# Mutating a minibinder against an antibiotic biosynthesis monooxygenase

The target was an antibiotic biosynthesis monooxygenase from Alphaproteobacteria.

Target sequence: MTALTIIVEFETHEGREEEFTALIREHARKTLEEEPGCLRFEVIKPIERDGTPIPNKVMVNELYANEAAVTAHENNPRLTRVRAANAPLLKSSRLILARSLSAKTTDQGLTPQQLNASNDD

Starting binder sequence: SRAERDRRLAERLAAAYAARPDAGPAMGDVELFLIIVRRSRSEDELVNGIRMVTGMSEAEIRRVIAEFRQ

Computed backbone of the complex, before any changes:
């Protein structure tokens, strides 16, 4: 079974981004601690090419071991309360479910940790 | 009384959702609607928040709010 990626783009109401970011970071932490099928839950900030943060946009990048792990996450009763807490802060969201077309070890490149270790010279 | 009004509005919204043929049991809890009501800073935030978790239309939600406030 192929691992599945979930990418969500969130647009917050003006003035609600910091509150939303705190809530989604706590949700990410809890998901990683509690769900063995969740392999990555990264909260990320979209930026312009010049590095300028894009206001009121936050994204998450999630990796699940397989379809059953995604289903278990979607059926988690805690998620319902998380969605209710987030909803007033958001103008919209867009969810993309994806699977990798790349080979795990040859196409994915280096992590920041791997890059930092190789720059020790 | 603000707390009482928030709860009554949450109860009205929960009841409107429950009357739908597609209502799921997970959103049957008034407390979930109360979370949304209490975190919303405006009617627009409330309407969009309820729409996102329930799939109710904006028009349907605004009718419930309008009837509650009369």
């Amino acid at each position: 079974m192929t691992a599945l990626t979930i990418i969500v783009e969130f647009e917050t109401h003006e003035g609600r981004e910091e509150e939303f970011t705190a809530l989604i970071r706590e949700h990410a932490r809890k998901t990683l601690e509690e769900e063995p099928g969740c392999l990555r839950f990264e909260v990320i900030k979209p930026i312009e090419r010049d590095g300028t943060p894009i206001p009121n946009k936050v994204m998450v990048n999630e990796l699940y071991a397989n379809e059953a792990a995604v289903t278990a996450h979607e059926n988690n009763p805690r998620l319902t309360r998380v969605r209710a807490a987030n909803a007033p802060l958001l103008k919209s969201s867009r969810l993309i479910l994806a699977r990798s077309l790349s080979a795990k070890t040859t196409d994915q490149g280096l992590t920041p940790q791997q890059l930092n270790a190789s720059n020790d010279d | 009384s603000r707390a009482e009004r928030d709860r009554r509005l949450a109860e009205r919204l929960a009841a409107a959702y429950a009357a739908r043929p597609d209502a799921g049991p997970a959103m049957g809890d008034v407390e979930l609607f109360l979370i949304i009501v209490r975190r919303s800073r405006s009617e627009d935030e409330l309407v969009n928040g309820i729409r996102m978790v329930t799939g109710m239309s904006e028009a349907e939600i605004r009718r419930v709010i309008a009837e509650f406030r009369q």

Every structure, and every judgment that binding rose, fell or held steady, was computed rather than measured.

1. The binder mutation p.Met52Phe probably left it binding less tightly, according to the prediction. Met52, in the binder's third helix, had rested against target Leu90 and Ser92. The variant could not be placed reliably on the target, so how the rigid ring fitted was unknown. The starting design remained the template, the best design so far, on which the next round was built.

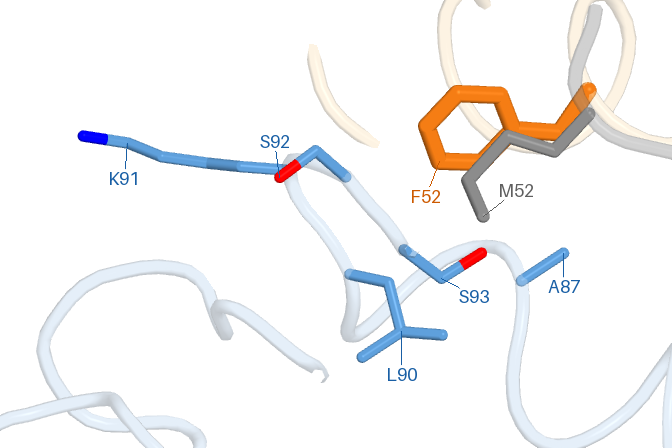
Binder mutation p.Met52Phe, with the old side chain gray, the new one orange, and target residues including Leu90 and Ser92 blue. The close-ups each come from a single predicted structure, whose polar contacts are dashed; the text follows the consensus of the predictions, so the two can differ.

2. The mutation modeled next was p.Asn48Glu, and it appeared to impair binding severely. Asn48, also in the binder's third helix, had hydrogen-bonded to the backbone of target Leu90 and Lys91. No dependable structure emerged, but glutamate is longer, charged and unable to donate a hydrogen bond, which could make it a poor partner for backbone carbonyls.

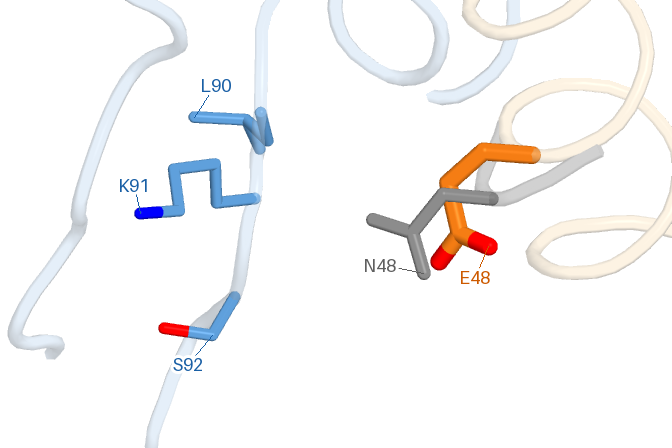
Mutation p.Asn48Glu beside target Leu90, Lys91 and Ser92.

3. The binder with p.Leu32Ala and p.Met52Val was predicted to underperform the template. Leu32, in its second helix, had lain against target Thr80, Arg81 and Ala84, so both mutations shortened nonpolar interface residues. Lost packing was a plausible cause, although the variant's placement was uncertain and neither mutation could be blamed individually.

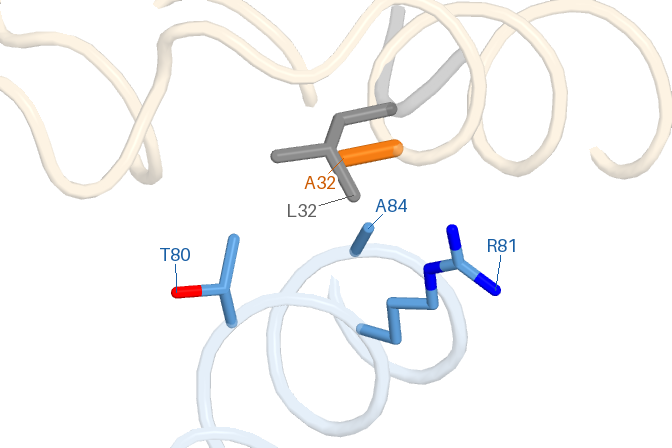
Mutation p.Leu32Ala beside target Thr80, Arg81 and Ala84.

4. The p.Asp44Glu variant's predicted affinity increased, and it became the template. The mutation lengthened a third-helix side chain while preserving its charge. Neither residue touched the target consistently in this comparison, so contacts did not explain the gain. Glutamate's greater tendency to form helices may have contributed.

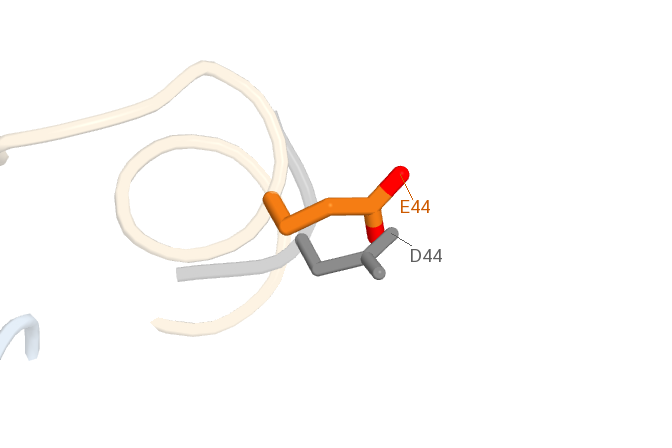
Mutation p.Asp44Glu, with no target residue near enough to be drawn.

5. For p.Glu45Trp, the computed affinity showed a steep decline from the template. Binder Glu45, in the third helix, had contacted target His13 and Arg16, forming a salt bridge with the latter. The variant had no trustworthy bound structure, but losing the charge and adding a bulky ring could each have been costly.

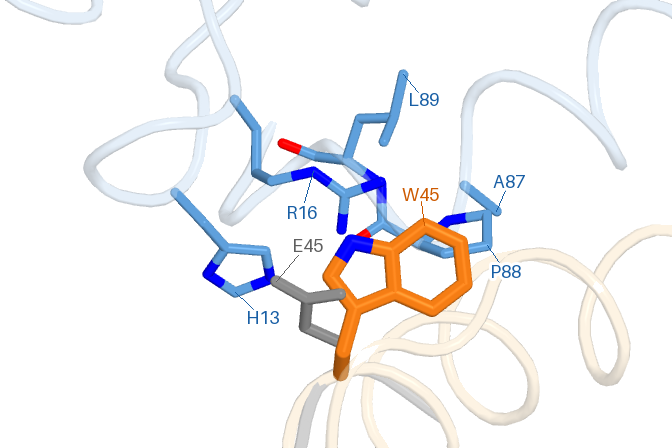
Mutation p.Glu45Trp, overlaid on the earlier pose, near target His13 and Arg16.

6. Judging by the prediction, p.Gly49Asn probably left the binder holding the target far less tightly. Gly49 in its third helix had only grazed target Ala87 and Pro88. Glycine lets a helix approach another surface closely, so asparagine may have lacked room, although no reliable complex was available to confirm this.

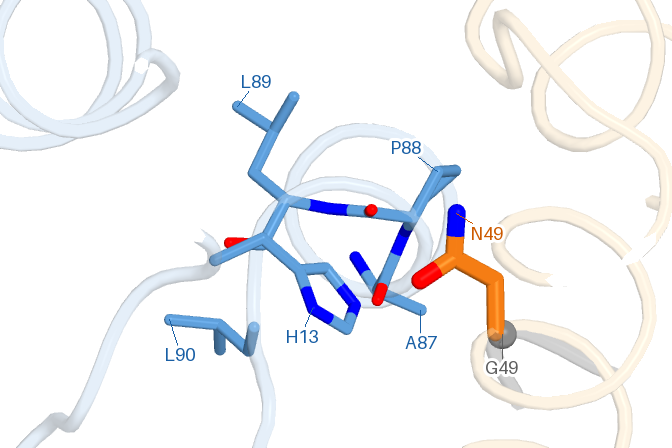
Mutation p.Gly49Asn, overlaid on the earlier pose, near target Ala87 and Pro88.

7. This round modeled p.Met27Phe, p.Ser40Ala and p.Asn48Ser, which together appeared to enhance binding. In the binder's loops, Phe27 reached target Ala84 where methionine had made no lasting contact, and Ala40 merely brushed target Pro88, as serine had. Binder Ser48 kept the hydrogen bond to the backbone of target Leu90 and added one to target His13, suggesting that a small hydroxyl group suited this polar site. Elsewhere, binder Arg51 gained a hydrogen bond to the backbone of target Lys91, while binder Arg39 left target Leu23. No single mutation could be credited, and all three entered the template.

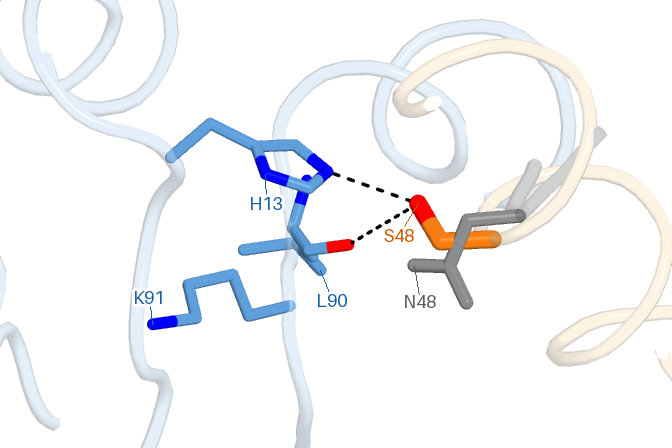
Mutation p.Asn48Ser beside target His13, Leu90 and Lys91.

8. The binder with p.Ile35Val and p.Ala40Leu fell far short of the template in predicted binding. Its second-helix Ile35 had covered target Ala84 and Ala85, and its Ala40 had sat beside target Pro88. Valine may have covered too little, or leucine may have crowded the proline, but the modeled complex was too uncertain to tell.

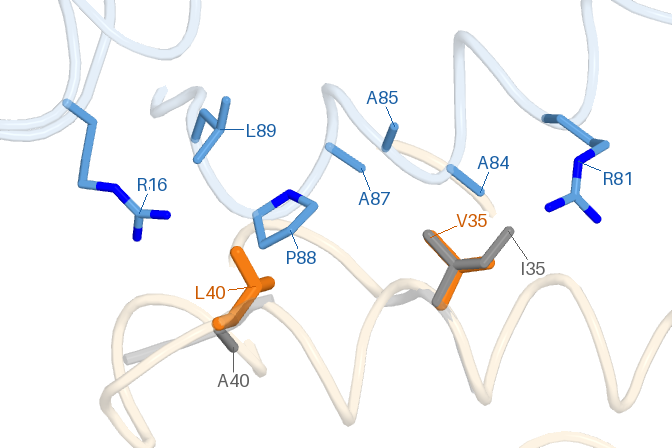
Mutations p.Ile35Val and p.Ala40Leu, overlaid on the earlier pose, near target Ala84, Ala85 and Pro88.

9. With p.Ile35Glu, p.Ala40Ser and p.Met52Ile, the variant's predicted affinity decreased. Binder Glu35 retained target Ala84 but lost Ala85, whereas binder Ser40 made only glancing contacts and Ile52 kept methionine's partners. Binder Phe27 and Glu45 also stopped packing against target Ala84 and Arg16, respectively. Placing a carboxylate on a nonpolar patch was a likely cost, though it was not tested alone.

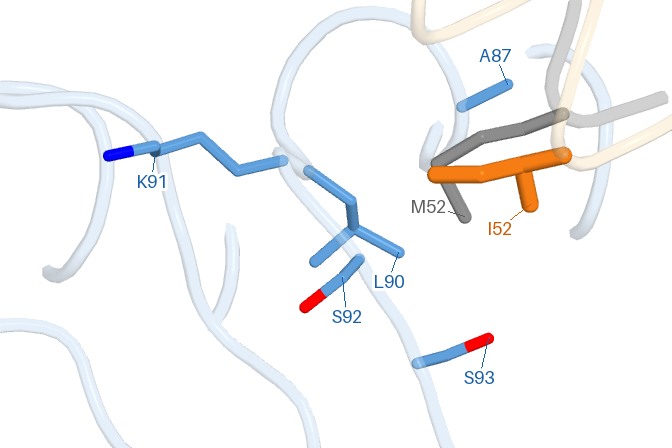
Mutation p.Met52Ile beside target Leu90 and Ser92.

10. For p.Ile36Val with p.Arg41Met, computed affinity showed no real departure from the template, which was retained. In the binder's second helix, Val36 still met target Ala84 and Pro88. In the following loop, Met41 stayed against target Arg16, removing a pairing of positive charges but also a salt bridge to target Glu19. These electrostatic effects may have offset each other.

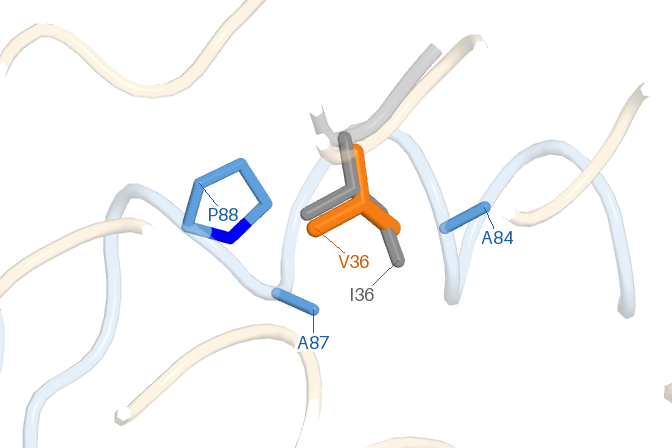
Mutation p.Ile36Val beside target Ala84, Ala87 and Pro88.

11. Together, p.Ile36Leu, p.Arg39Met and p.Arg41Asn probably left binding much weaker, the prediction indicated. Binder Arg39, in the second helix, had formed a salt bridge with target Glu19, a backbone hydrogen bond to target Arg16, and contacts with target Ala85 and Pro88. Altering it alongside two interface neighbors may have disturbed too much at once, but no credible bound arrangement showed what had changed.

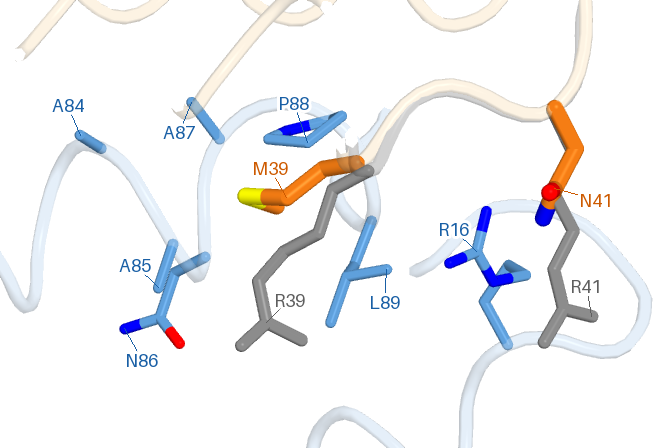
Mutations p.Arg39Met and p.Arg41Asn, overlaid on the earlier pose, near target Arg16, Ala85 and Pro88.

12. Modeled on its own, p.Arg41Pro appeared to impair binding greatly. Binder Pro41 still touched target Arg16 but lost the salt bridge to target Glu19. Since methionine had also lost that bridge in round 10, proline's constrained backbone was the likelier cause. Consistent with a reshaped loop, binder Arg39 lost its backbone hydrogen bond to target Arg16 and its contact with Pro88, bonding instead to the backbone of target Ala85, while binder Ala40 settled against that target proline.

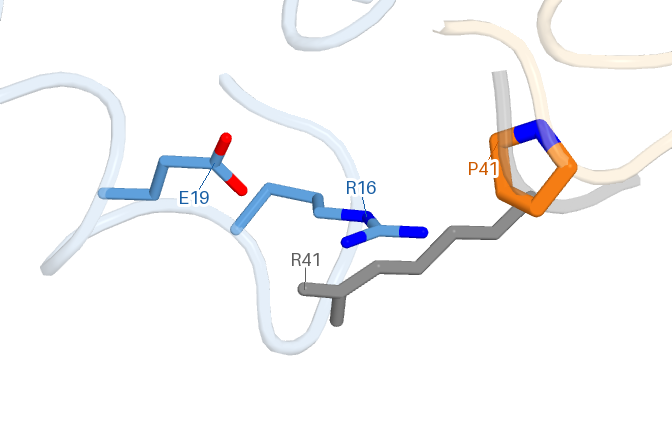
Mutation p.Arg41Pro beside target Arg16 and Glu19.

13. The binder with p.Met52Tyr roughly matched the template in predicted binding and was not carried forward. Its Tyr52 kept target Leu90 and exchanged Ser92 for Ala87, perhaps an even trade. An aromatic ring could therefore be accommodated here, despite the result for phenylalanine on an earlier template.

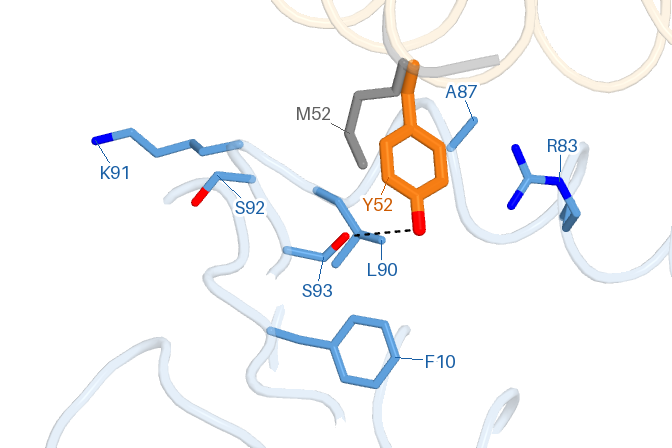
Mutation p.Met52Tyr beside target Ala87, Leu90 and Ser92.

14. With p.Phe27Met, p.Leu32Ala and p.Arg39Asn, predicted affinity was approximately maintained, and the template stood. Binder Met27 and Ala32 only skimmed the target helix bearing Thr80. Binder Asn39 preserved the backbone hydrogen bond to target Arg16 but gave up arginine's salt bridge and packing. The contacts did not explain why these losses cost so little.

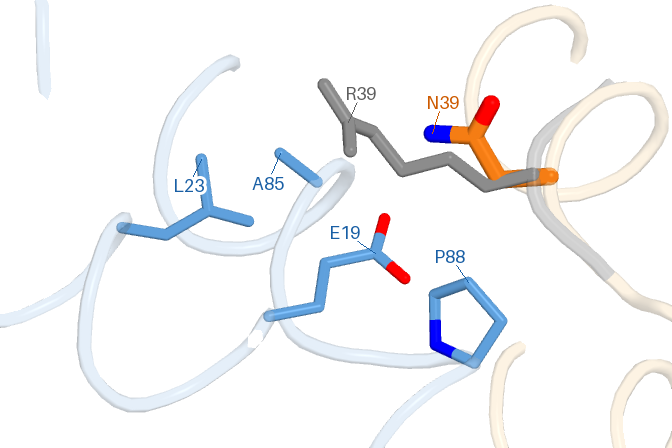
Mutation p.Arg39Asn beside target Glu19, Ala85 and Pro88.

15. For p.Leu32Ala with p.Met52Ile, computed affinity showed an improvement over the template, and both were adopted. Binder Ala32 surrendered most of leucine's packing, while Ile52 stayed against target Leu90 and Ser92. Binder Phe27 gained target Arg83, binder Ile35 gained target Arg81, and binder Arg39 traded contact with target Pro88 for a hydrogen bond to the backbone of Ala85. The smaller alanine may have let its neighbors settle closer. Isoleucine may also have filled its site better than valine in round 3, although the templates differed.

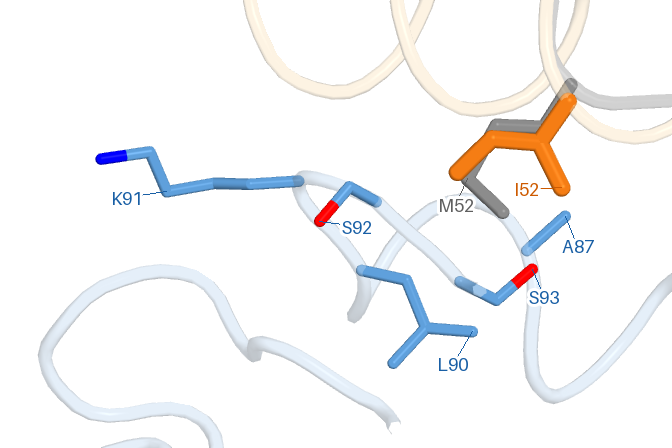
Mutation p.Met52Ile among target Ala87, Leu90 and Ser92.

16. The combination of p.Asp29Tyr, p.Ala32Glu and p.Ile36Tyr probably loosened binding greatly, by the computed estimate. Binder loop residue Asp29 had made no stable contact and Ala32 only slight ones, whereas Ile36 had fitted against target Ala84, Ala87 and Pro88. Tyrosine may have been too large for that patch, but the variant's position was unresolved and the other mutations could have contributed.

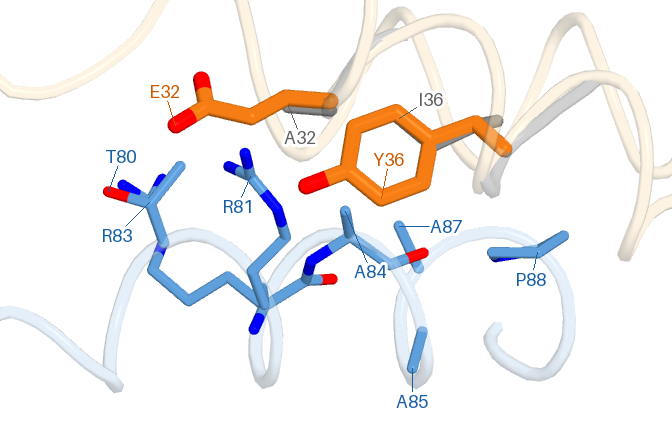
Mutations p.Ile36Tyr and p.Ala32Glu, overlaid on the earlier pose, near target Thr80, Ala84, Ala87 and Pro88.

17. The mutation modeled here was p.Arg39Met, and it appeared to leave binding essentially unaffected, so the template was kept. Binder Met39 lay against target Pro88, without arginine's hydrogen bonds or its salt bridge to target Glu19. Exposed salt bridges often contribute little because water competes for both partners, and nonpolar packing may have made up the difference. This mutation alone was thus unlikely to explain round 11.

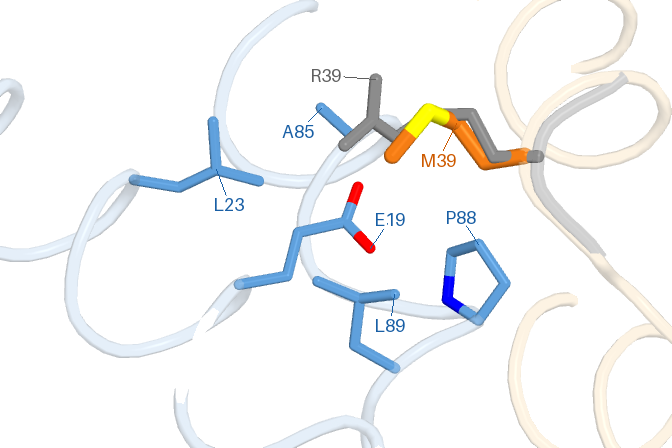
Mutation p.Arg39Met beside target Glu19, Ala85 and Pro88.

18. The binder with p.Phe27Trp, p.Ile35Thr and p.Val53Glu was predicted to underperform the template. In its third helix, Glu53 packed against target Arg83 and Ala87, which valine had scarcely reached, and formed a salt bridge with that arginine. However, binder Trp27 lost target Thr80 and Arg83, and binder Thr35 lost target Arg81 and Ala85, leaving each with only Ala84. The lost packing apparently outweighed the new charge pair.

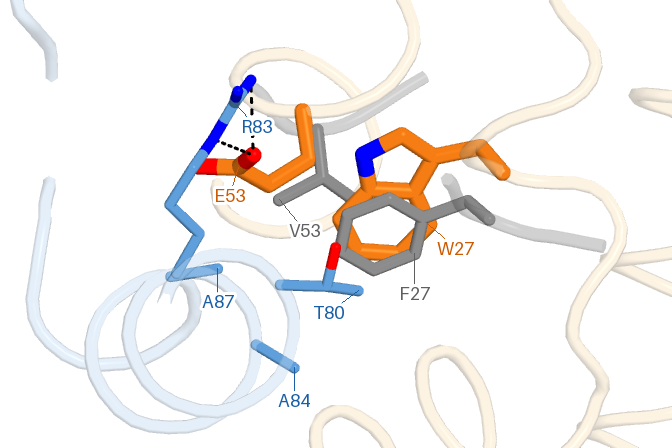
Mutations p.Phe27Trp and p.Val53Glu beside target Thr80, Arg83, Ala84 and Ala87.

19. With p.Ala26Phe, p.Phe27Glu and p.Arg39Ser, predicted affinity stayed about level, and the template was unchanged. Binder Glu27 had no persistent contact, but its loop neighbor Phe26 lay against target Thr80 and Arg83, replacing alanine's backbone hydrogen bond to Thr80. One ring may thus have substituted for the other. Binder Ser39 lost the salt bridge but kept the backbone hydrogen bond to target Arg16 and touched target Pro88.

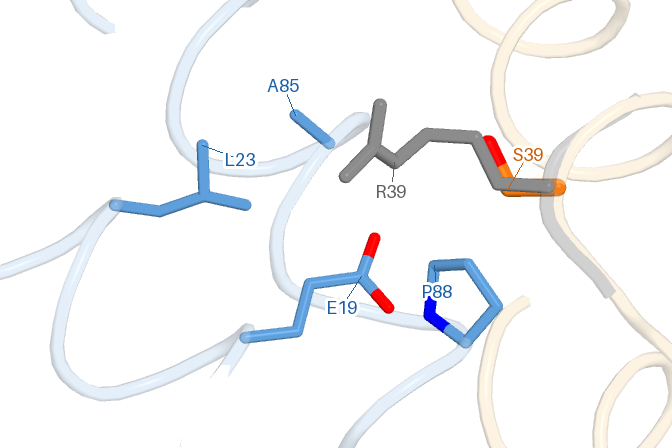
Mutation p.Arg39Ser beside target Glu19, Ala85 and Pro88.

The best design was the template established in round 15, which was predicted to bind far better than the starting design. It carried p.Met27Phe, p.Leu32Ala, p.Ser40Ala, p.Asp44Glu, p.Asn48Ser and p.Met52Ile, and its interface was modeled with confidence.

Final binder sequence: SRAERDRRLAERLAAAYAARPDAGPAFGDVEAFLIIVRRARSEEELVSGIRIVTGMSEAEIRRVIAEFRQ

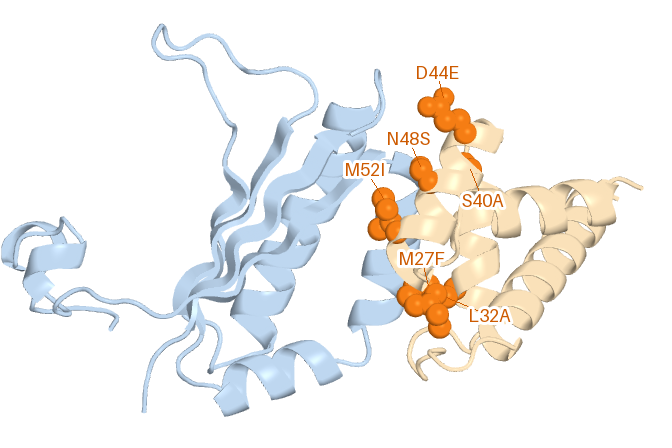
The final complex, with the target pale blue, the binder pale orange, and side chains that differ from the start as orange spheres.

Overall, the predictions favored nonpolar coverage of the target's helical surface from Thr80 to Pro88. The binder supplied this through a loop phenylalanine at position 27 and branched aliphatic residues at 35 and 36, with alanine sufficient at 32. Beside that surface, the favored design placed Ile52 against target Leu90 and Ser92, and used Ser48 and Arg51 to hydrogen-bond to the target backbone at Leu90 and Lys91. Its Glu44 and Glu45 both lay against target His13, with Glu45 also pairing with target Arg16. Binder Arg39 was replaceable despite its extensive contacts.

The predictions argued most clearly against proline at binder position 41, tryptophan at 45, glutamate at 48 and asparagine in place of Gly49. Less certainly, because the mutations came in combinations, they disfavored smaller or polar residues at 35, tyrosine at 36 and leucine at 40.